# A nanobody on the strands and helices of adenylosuccinate synthetase

The surface this nanobody covers is a patch of strands and loops flanked by helices, where greasy side chains sit among acidic ones. It belongs to adenylosuccinate synthetase from a Myxococcales bacterium, and the sequence shown may be just one domain of the enzyme. All structures and binding effects here come from a prediction model, with no laboratory measurement behind them.

Target: MGWLDIPVLKYTNLINGFDTLALCKIDKLDNLPEIKVCVAYELDGEVIDYFPNTEELERVKPVYETLPGWMCSTKEIRRLEDLPENAKKYIKTIEELVGTTVGYVGVGPDREELAV

Starting nanobody: QVQLVESGGGLVRTGGSLRLSCAASGSTLTHYLIKWYRQAPGLQREWIATILPLGGLKYASSVEGRFTGSRENEETVYLYLNNLEPEDTAVYYCEVYNYAKGETYWGQGTQVTVSS

Residues are numbered sequentially along each chain, without an antibody numbering scheme. At each step, a script edits the incumbent, the best design so far. Edited residues always belong to the binder.

## The CDR2 tip and CDR3

Step 1. Is the Leu54→Ala variant predicted to bind weaker than the starting design, or stronger?

Result: Much weaker, the model predicts. Leu54, at the tip of CDR2, rests against the target's Glu65, Leu67 and Thr93, and its backbone hydrogen-bonds to Glu65. With alanine, no reliable binding pose emerges, which suggests that a methyl group is too small to anchor the loop.

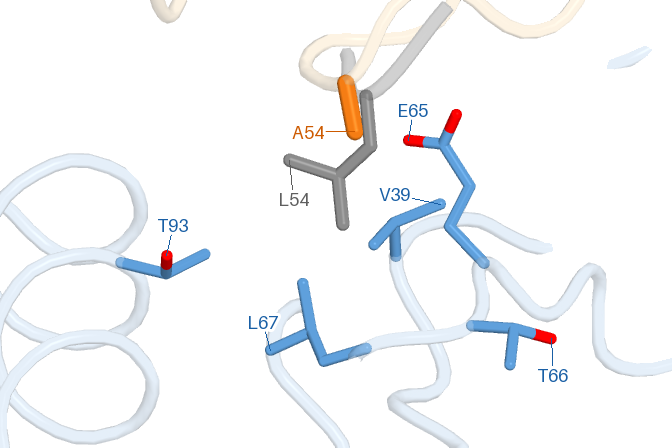
Leu54→Ala near the target's Glu65, Leu67 and Thr93, with the old side chain gray, the new one orange and target residues blue. The close-ups each come from a single predicted structure, whose polar contacts are dashed; the discussion ignores those that don't recur across predictions.

Step 2. What's the likely effect of Tyr97→Asn in CDR3?

Result: Likely no real change in predicted binding, so Tyr97 stays. Like tyrosine, asparagine touches the target's Asp49 and hydrogen-bonds to its backbone. The aromatic ring appears dispensable for that job.

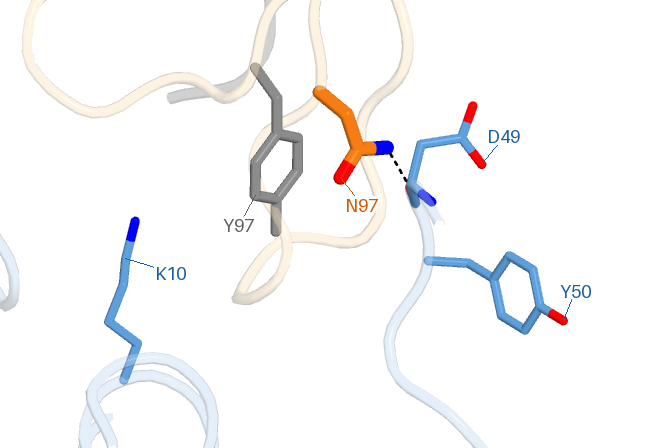
Tyr97→Asn beside the target's Lys10, Asp49 and Tyr50.

Step 3. Evaluate Tyr99→Leu, also in CDR3: better binder, worse binder, or equivalent?

Result: A better binder in the prediction, and the new incumbent. Leucine keeps the backbone hydrogen bond to the target's Lys10, but gives up tyrosine's packing there and its bond to the Val39 backbone. Next door, the binder's Ala100 gains a backbone-to-backbone hydrogen bond with the target's Leu97, so the benefit may lie in how the loop settles.

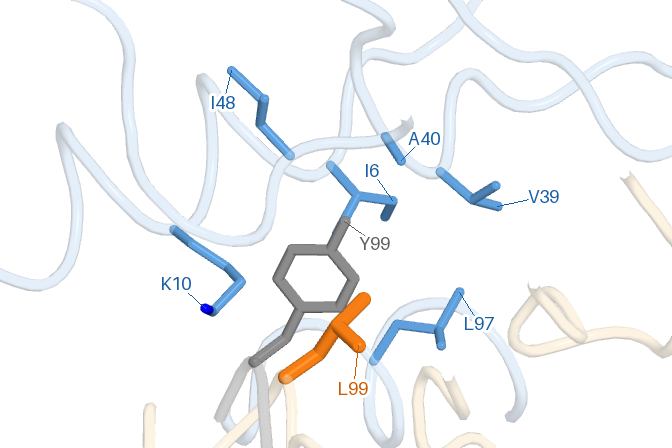
Tyr99→Leu among the target's Ile6, Lys10, Val39 and Leu97.

Step 4. Would Leu54→Lys/Glu95→Leu be expected to bind weaker than the incumbent, or stronger?

Result: Far weaker, as modelled. Replacing CDR3's Glu95 removes a negative charge close to the target's Asp49, while lysine brings a charge to Leu54's partly greasy seat by the target's Leu67. The model cannot place this variant with confidence. Step 1 makes position 54 a suspect, but the edits cannot be judged separately.

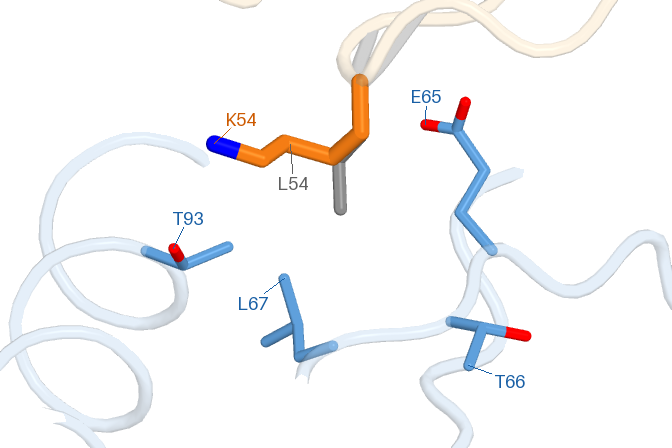
Leu54→Lys near the target's Glu65, Leu67 and Thr93.

## CDR2 and its neighboring loops

Step 5. What's the likely effect of Leu52→Phe in CDR2?

Result: A predicted loss in binding. Leucine lies against the target's Val63 and Glu65, and phenylalanine reaches Val47 as well. However, the binder's Thr50 and Lys58 lose touch with that valine, and its Trp47 leaves the target's Glu46. The larger ring seems to crowd its neighbors off the surface.

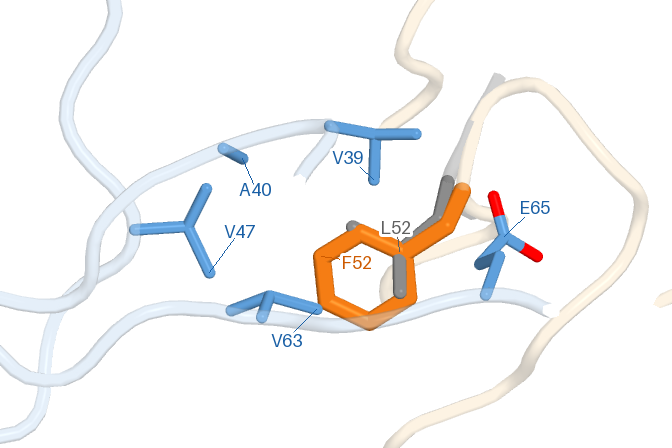
Leu52→Phe facing the target's Val47, Val63 and Glu65.

Step 6. Evaluate Gly55→Ala/Gly102→Pro: better, worse, or equivalent?

Result: A much worse binder, as modelled. Position 55 keeps its backbone hydrogen bond to the target's Glu65. In CDR3, where Gly102 has no steady contact, proline only grazes the target's Lys10 and Leu14, and the Ala100 bond to the target's Leu97 disappears. Proline may restrict the loop's shape, though neither edit is tested alone.

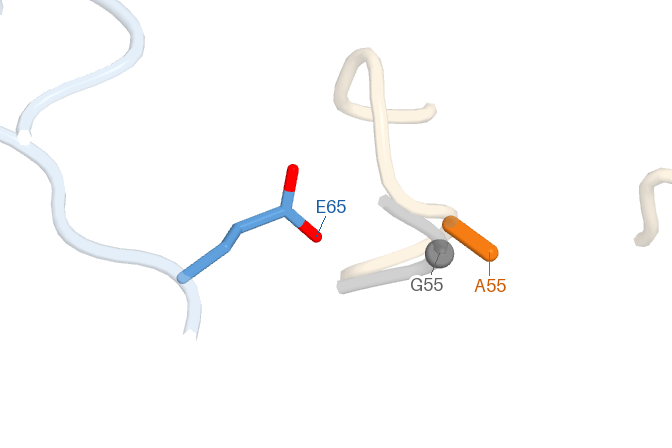
Gly55→Ala beside the target's Glu65.

Step 7. Is His31→Phe, in CDR1, predicted to bind weaker or stronger?

Result: Stronger, the model predicts, and it becomes the incumbent. Histidine hydrogen-bonds to the target's Glu96 and leans on both Glu96 and Leu97. Phenylalanine drops the bond but stays against both. A nonpolar ring plausibly suits the leucine and the glutamate's carbon stem well enough to outweigh that loss.

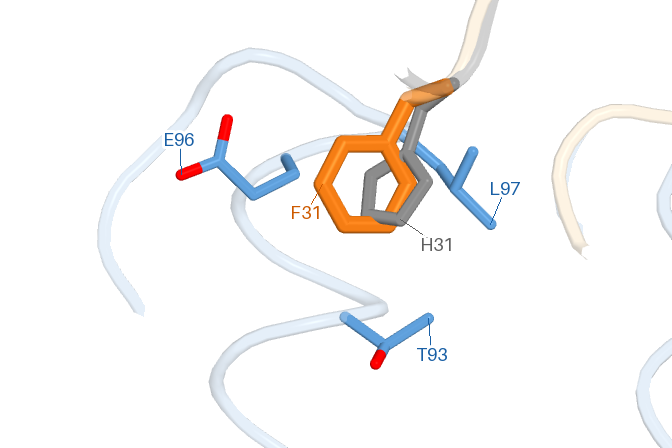
His31→Phe against the target's Thr93, Glu96 and Leu97.

Step 8. What's the likely effect of Leu52→Phe with Phe31 in place?

Result: A loss in binding is expected. The ring again adds the target's Val47 to leucine's contacts with Val63 and Glu65. This time the binder's Leu33 parts from that valine, while framework residues Tyr37 and Trp47 let go of the target's Glu46. Both backgrounds suggest that extra bulk here costs contacts elsewhere.

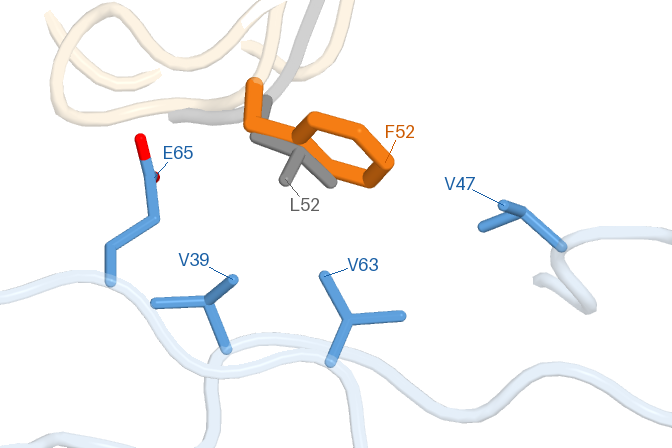
Leu52→Phe near the target's Val39, Val47, Val63 and Glu65.

## Around the target's Glu65 and Lys10

Step 9. Evaluate Gly56→Thr/Leu99→Tyr: better, worse, or equivalent?

Result: A better binder by prediction, and both edits carry forward. In CDR2, threonine keeps glycine's backbone hydrogen bond to the target's Glu65, adding further hydrogen bonding and packing with that residue. The restored Tyr99 nestles among the target's Ile6, Lys10, Val39 and Leu97 and bonds to the Val39 backbone, although the binder's Tyr97 and Ala100 each lose a hydrogen bond.

Leucine beats tyrosine in step 3, so Thr56 is a tempting explanation. But the background has changed, and neither edit can claim the gain alone.

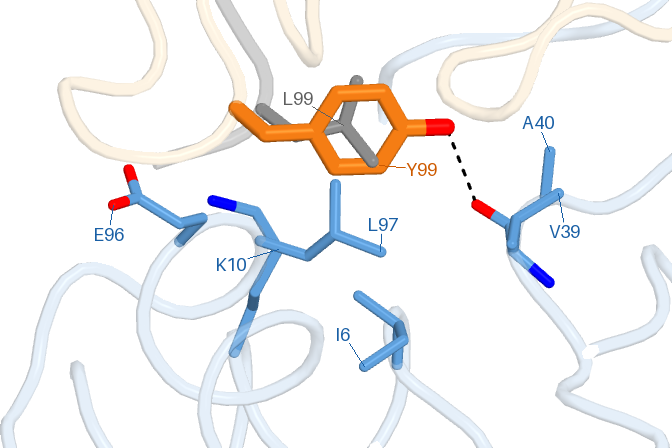
Leu99→Tyr among the target's Ile6, Lys10, Val39 and Leu97.

Step 10. Would Tyr99→Glu be expected to bind weaker or stronger?

Result: Much weaker, as computed. Glutamate forms a salt bridge with the target's Lys10, but abandons tyrosine's contacts with Ile6, Val39 and Leu97. The binder's Lys58 also loses its salt bridge to the target's Glu42. Since leucine works here with few contacts, the trouble may be the charge itself in largely greasy surroundings.

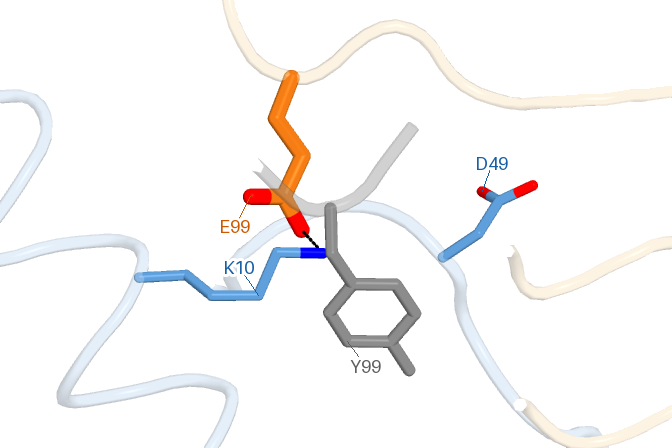
Tyr99→Glu near the target's Lys10 and Asp49, with the old binder laid onto the new pose.

Step 11. What's the likely effect of Leu54→Phe?

Result: A predicted loss in binding. Phenylalanine reproduces leucine's contacts with the target's Glu65, Leu67 and Thr93. Around it, though, the binder's Phe31, Leu52 and Pro53 come away from the target's Thr93, Val47 and Val39, respectively. With alanine also failing, this site appears to select for size as well as greasiness.

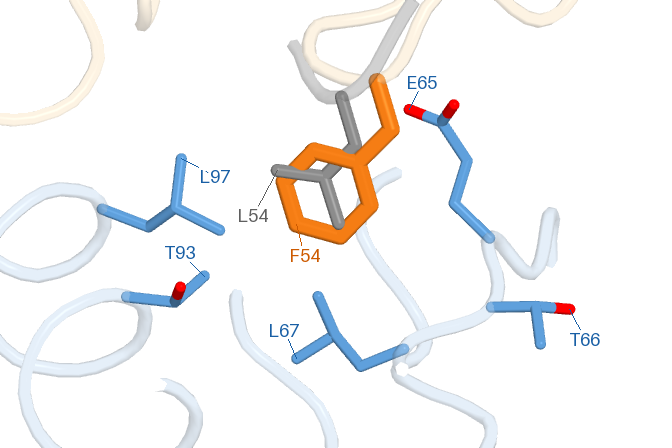
Leu54→Phe against the target's Glu65, Leu67 and Thr93.

Step 12. Evaluate Leu52→Val: better, worse, or equivalent?

Result: A far worse binder in the model. Valine still meets the target's Val47, Val63 and Glu65, and even adds Val39. But the backbones of the binder's Leu54 and Gly55 stop bonding to Glu65, and Leu54 leaves the target's Leu67. The shorter, beta-branched side chain probably shifts the CDR2 tip out of position.

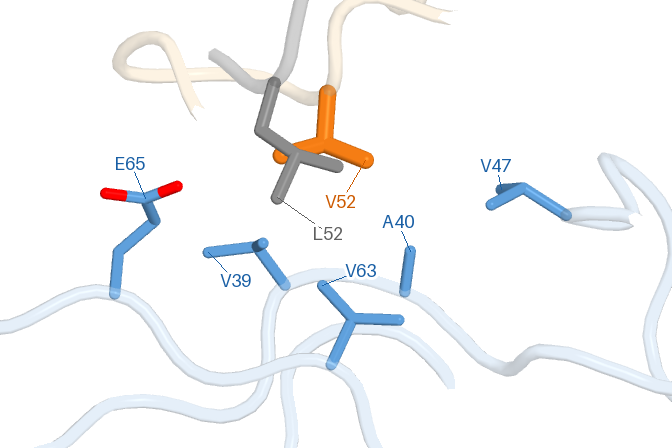
Leu52→Val facing the target's Val39, Val47, Val63 and Glu65.

Step 13. Is Tyr99→Arg predicted to bind weaker or stronger?

Result: Far weaker, by prediction. Of tyrosine's partners on the target, arginine retains only Lys10, itself positively charged. Both signs of charge have now fared badly, which fits a site that prefers an uncharged occupant.

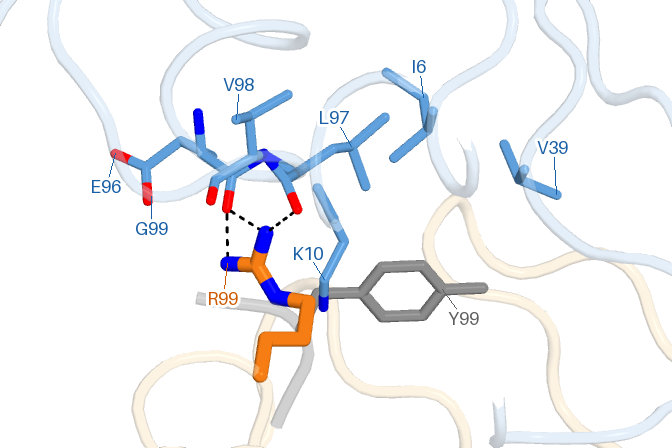
Tyr99→Arg among the target's Ile6, Lys10, Val39 and Leu97.

## The outer side of CDR2

Step 14. What's the likely effect of Lys58→Leu?

Result: Likely no real change, and the incumbent stands. Lysine forms a salt bridge with the target's Glu42 and lies along Val47, whereas leucine loses the bridge and merely brushes the valine. The bridge apparently adds little, as is common for charge pairs that compete with water.

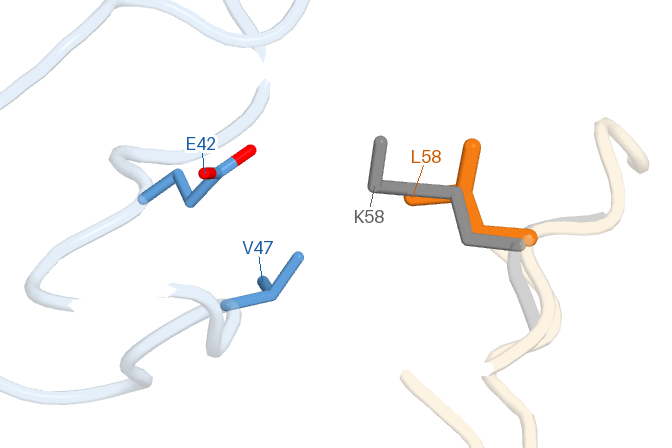
Lys58→Leu near the target's Glu42 and Val47.

Step 15. Evaluate Gly55→Glu: better, worse, or equivalent?

Result: Equivalent in the prediction, so Gly55 remains. The backbone hydrogen bond to the target's Glu65 survives, and the new acid may simply point into solvent. This tolerance for a side chain hints, without proving it, that proline is the larger problem in step 6.

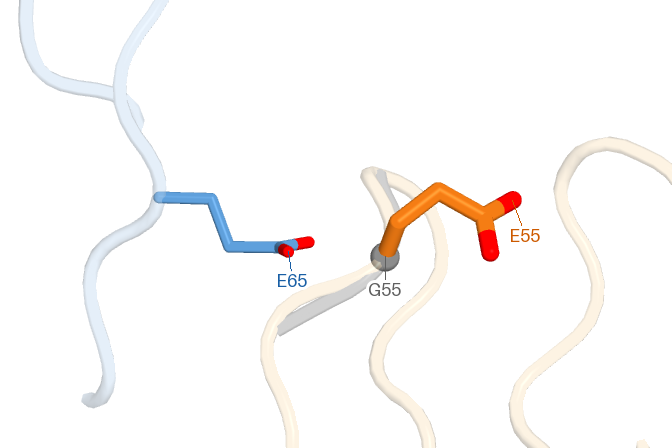
Gly55→Glu beside the target's Glu65.

## Along CDR3

Step 16. Would Ala100→Pro be expected to bind weaker or stronger?

Result: Much weaker, the model predicts. Both residues only skim the target's Lys10 and its stretch from Glu96 to Gly99, so direct contacts explain little. The binder's Tyr99 does lose its packing against the target's Val39, perhaps because proline's rigid backbone distorts the loop.

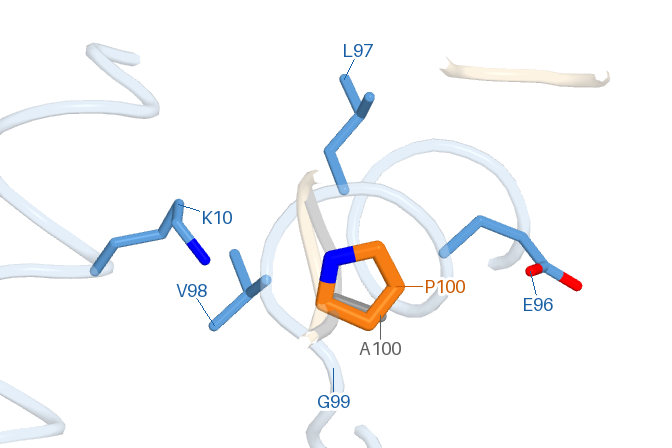
Ala100→Pro near the target's Lys10, Glu96, Leu97, Val98 and Gly99.

Step 17. What's the likely effect of Thr56→Lys/Tyr99→Trp?

Result: A large loss in predicted binding. Despite its complementary charge, lysine forms no salt bridge with the target's Glu65, and it gives up threonine's extra hydrogen bonding. Tryptophan reaches the target's Pro7, but loses tyrosine's packing against Val39 and Leu97 and the backbone bond to Lys10. Either edit, or both, could be responsible.

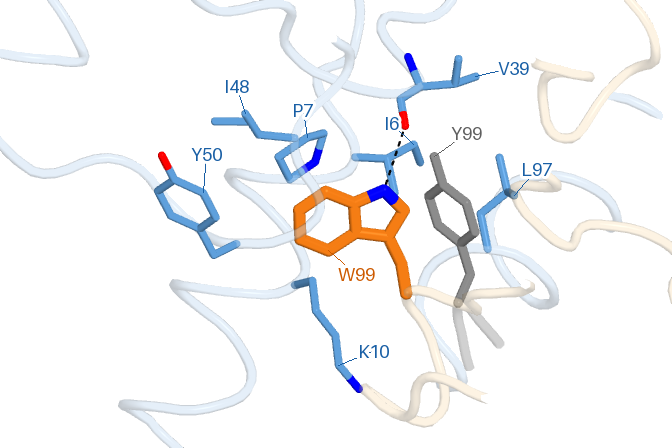
Tyr99→Trp among the target's Ile6, Pro7, Lys10, Val39 and Leu97.

Step 18. Evaluate Tyr97→Ala: better, worse, or equivalent?

Result: A worse binder, as computed. Tyrosine rests on the target's Asp49, while alanine makes no lasting contact. The binder's Leu33 and Leu52 also slip off the target's Val47. Given asparagine's showing in step 2, this position seems to need enough reach to meet Asp49, with or without a ring.

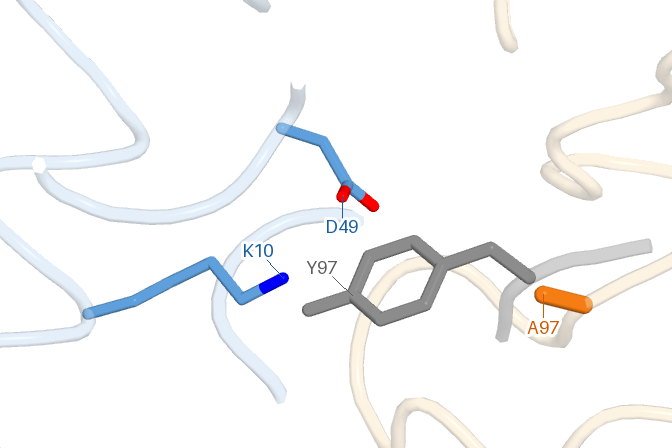
Tyr97→Ala near the target's Lys10 and Asp49.

## What this surface asks of a binder

The best design overall is the incumbent from step 9. It differs from the start by His31→Phe/Gly56→Thr, since position 99 has returned to tyrosine. It is predicted to bind far better than the start, with a confidently modelled interface.

Final nanobody: QVQLVESGGGLVRTGGSLRLSCAASGSTLTFYLIKWYRQAPGLQREWIATILPLGTLKYASSVEGRFTGSRENEETVYLYLNNLEPEDTAVYYCEVYNYAKGETYWGQGTQVTVSS

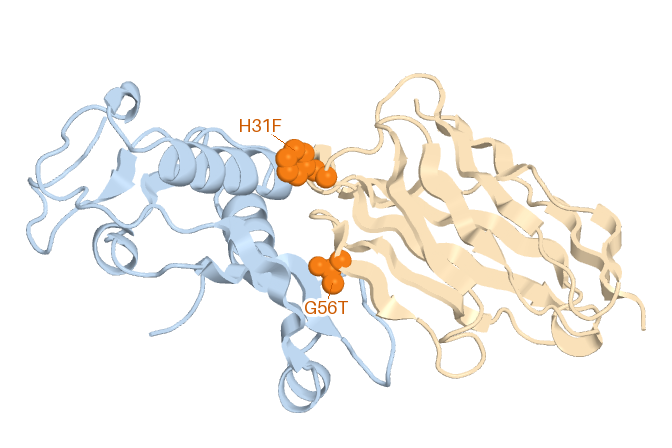
The whole final complex, with the target pale blue, the binder pale orange and the side chains that differ from the start as orange spheres.

The predictions favor a closely fitted CDR2. Leucine is preferred at binder position 52, over the target's Val47 and Val63, and at 54, against its Leu67 and Thr93. Both smaller and larger replacements do worse. The backbone of positions 54 to 56 should stay bonded to the target's Glu65. Threonine at 56 adds to that grip, though its benefit is seen only in a paired edit.

In the other loops, the model favors phenylalanine at 31, against the target's Glu96 and Leu97, and a side chain at 97 that reaches the target's Asp49. Position 99 suits an uncharged residue, tyrosine or leucine depending on the background. Positions 55 and 58 look more forgiving.

The predictions argue against charge at 99 and proline at 100, with less certain warnings about proline at 102, tryptophan at 99 and lysine at 54 or 56. Above all, they favor side chains that fit their own spot while leaving neighboring contacts intact.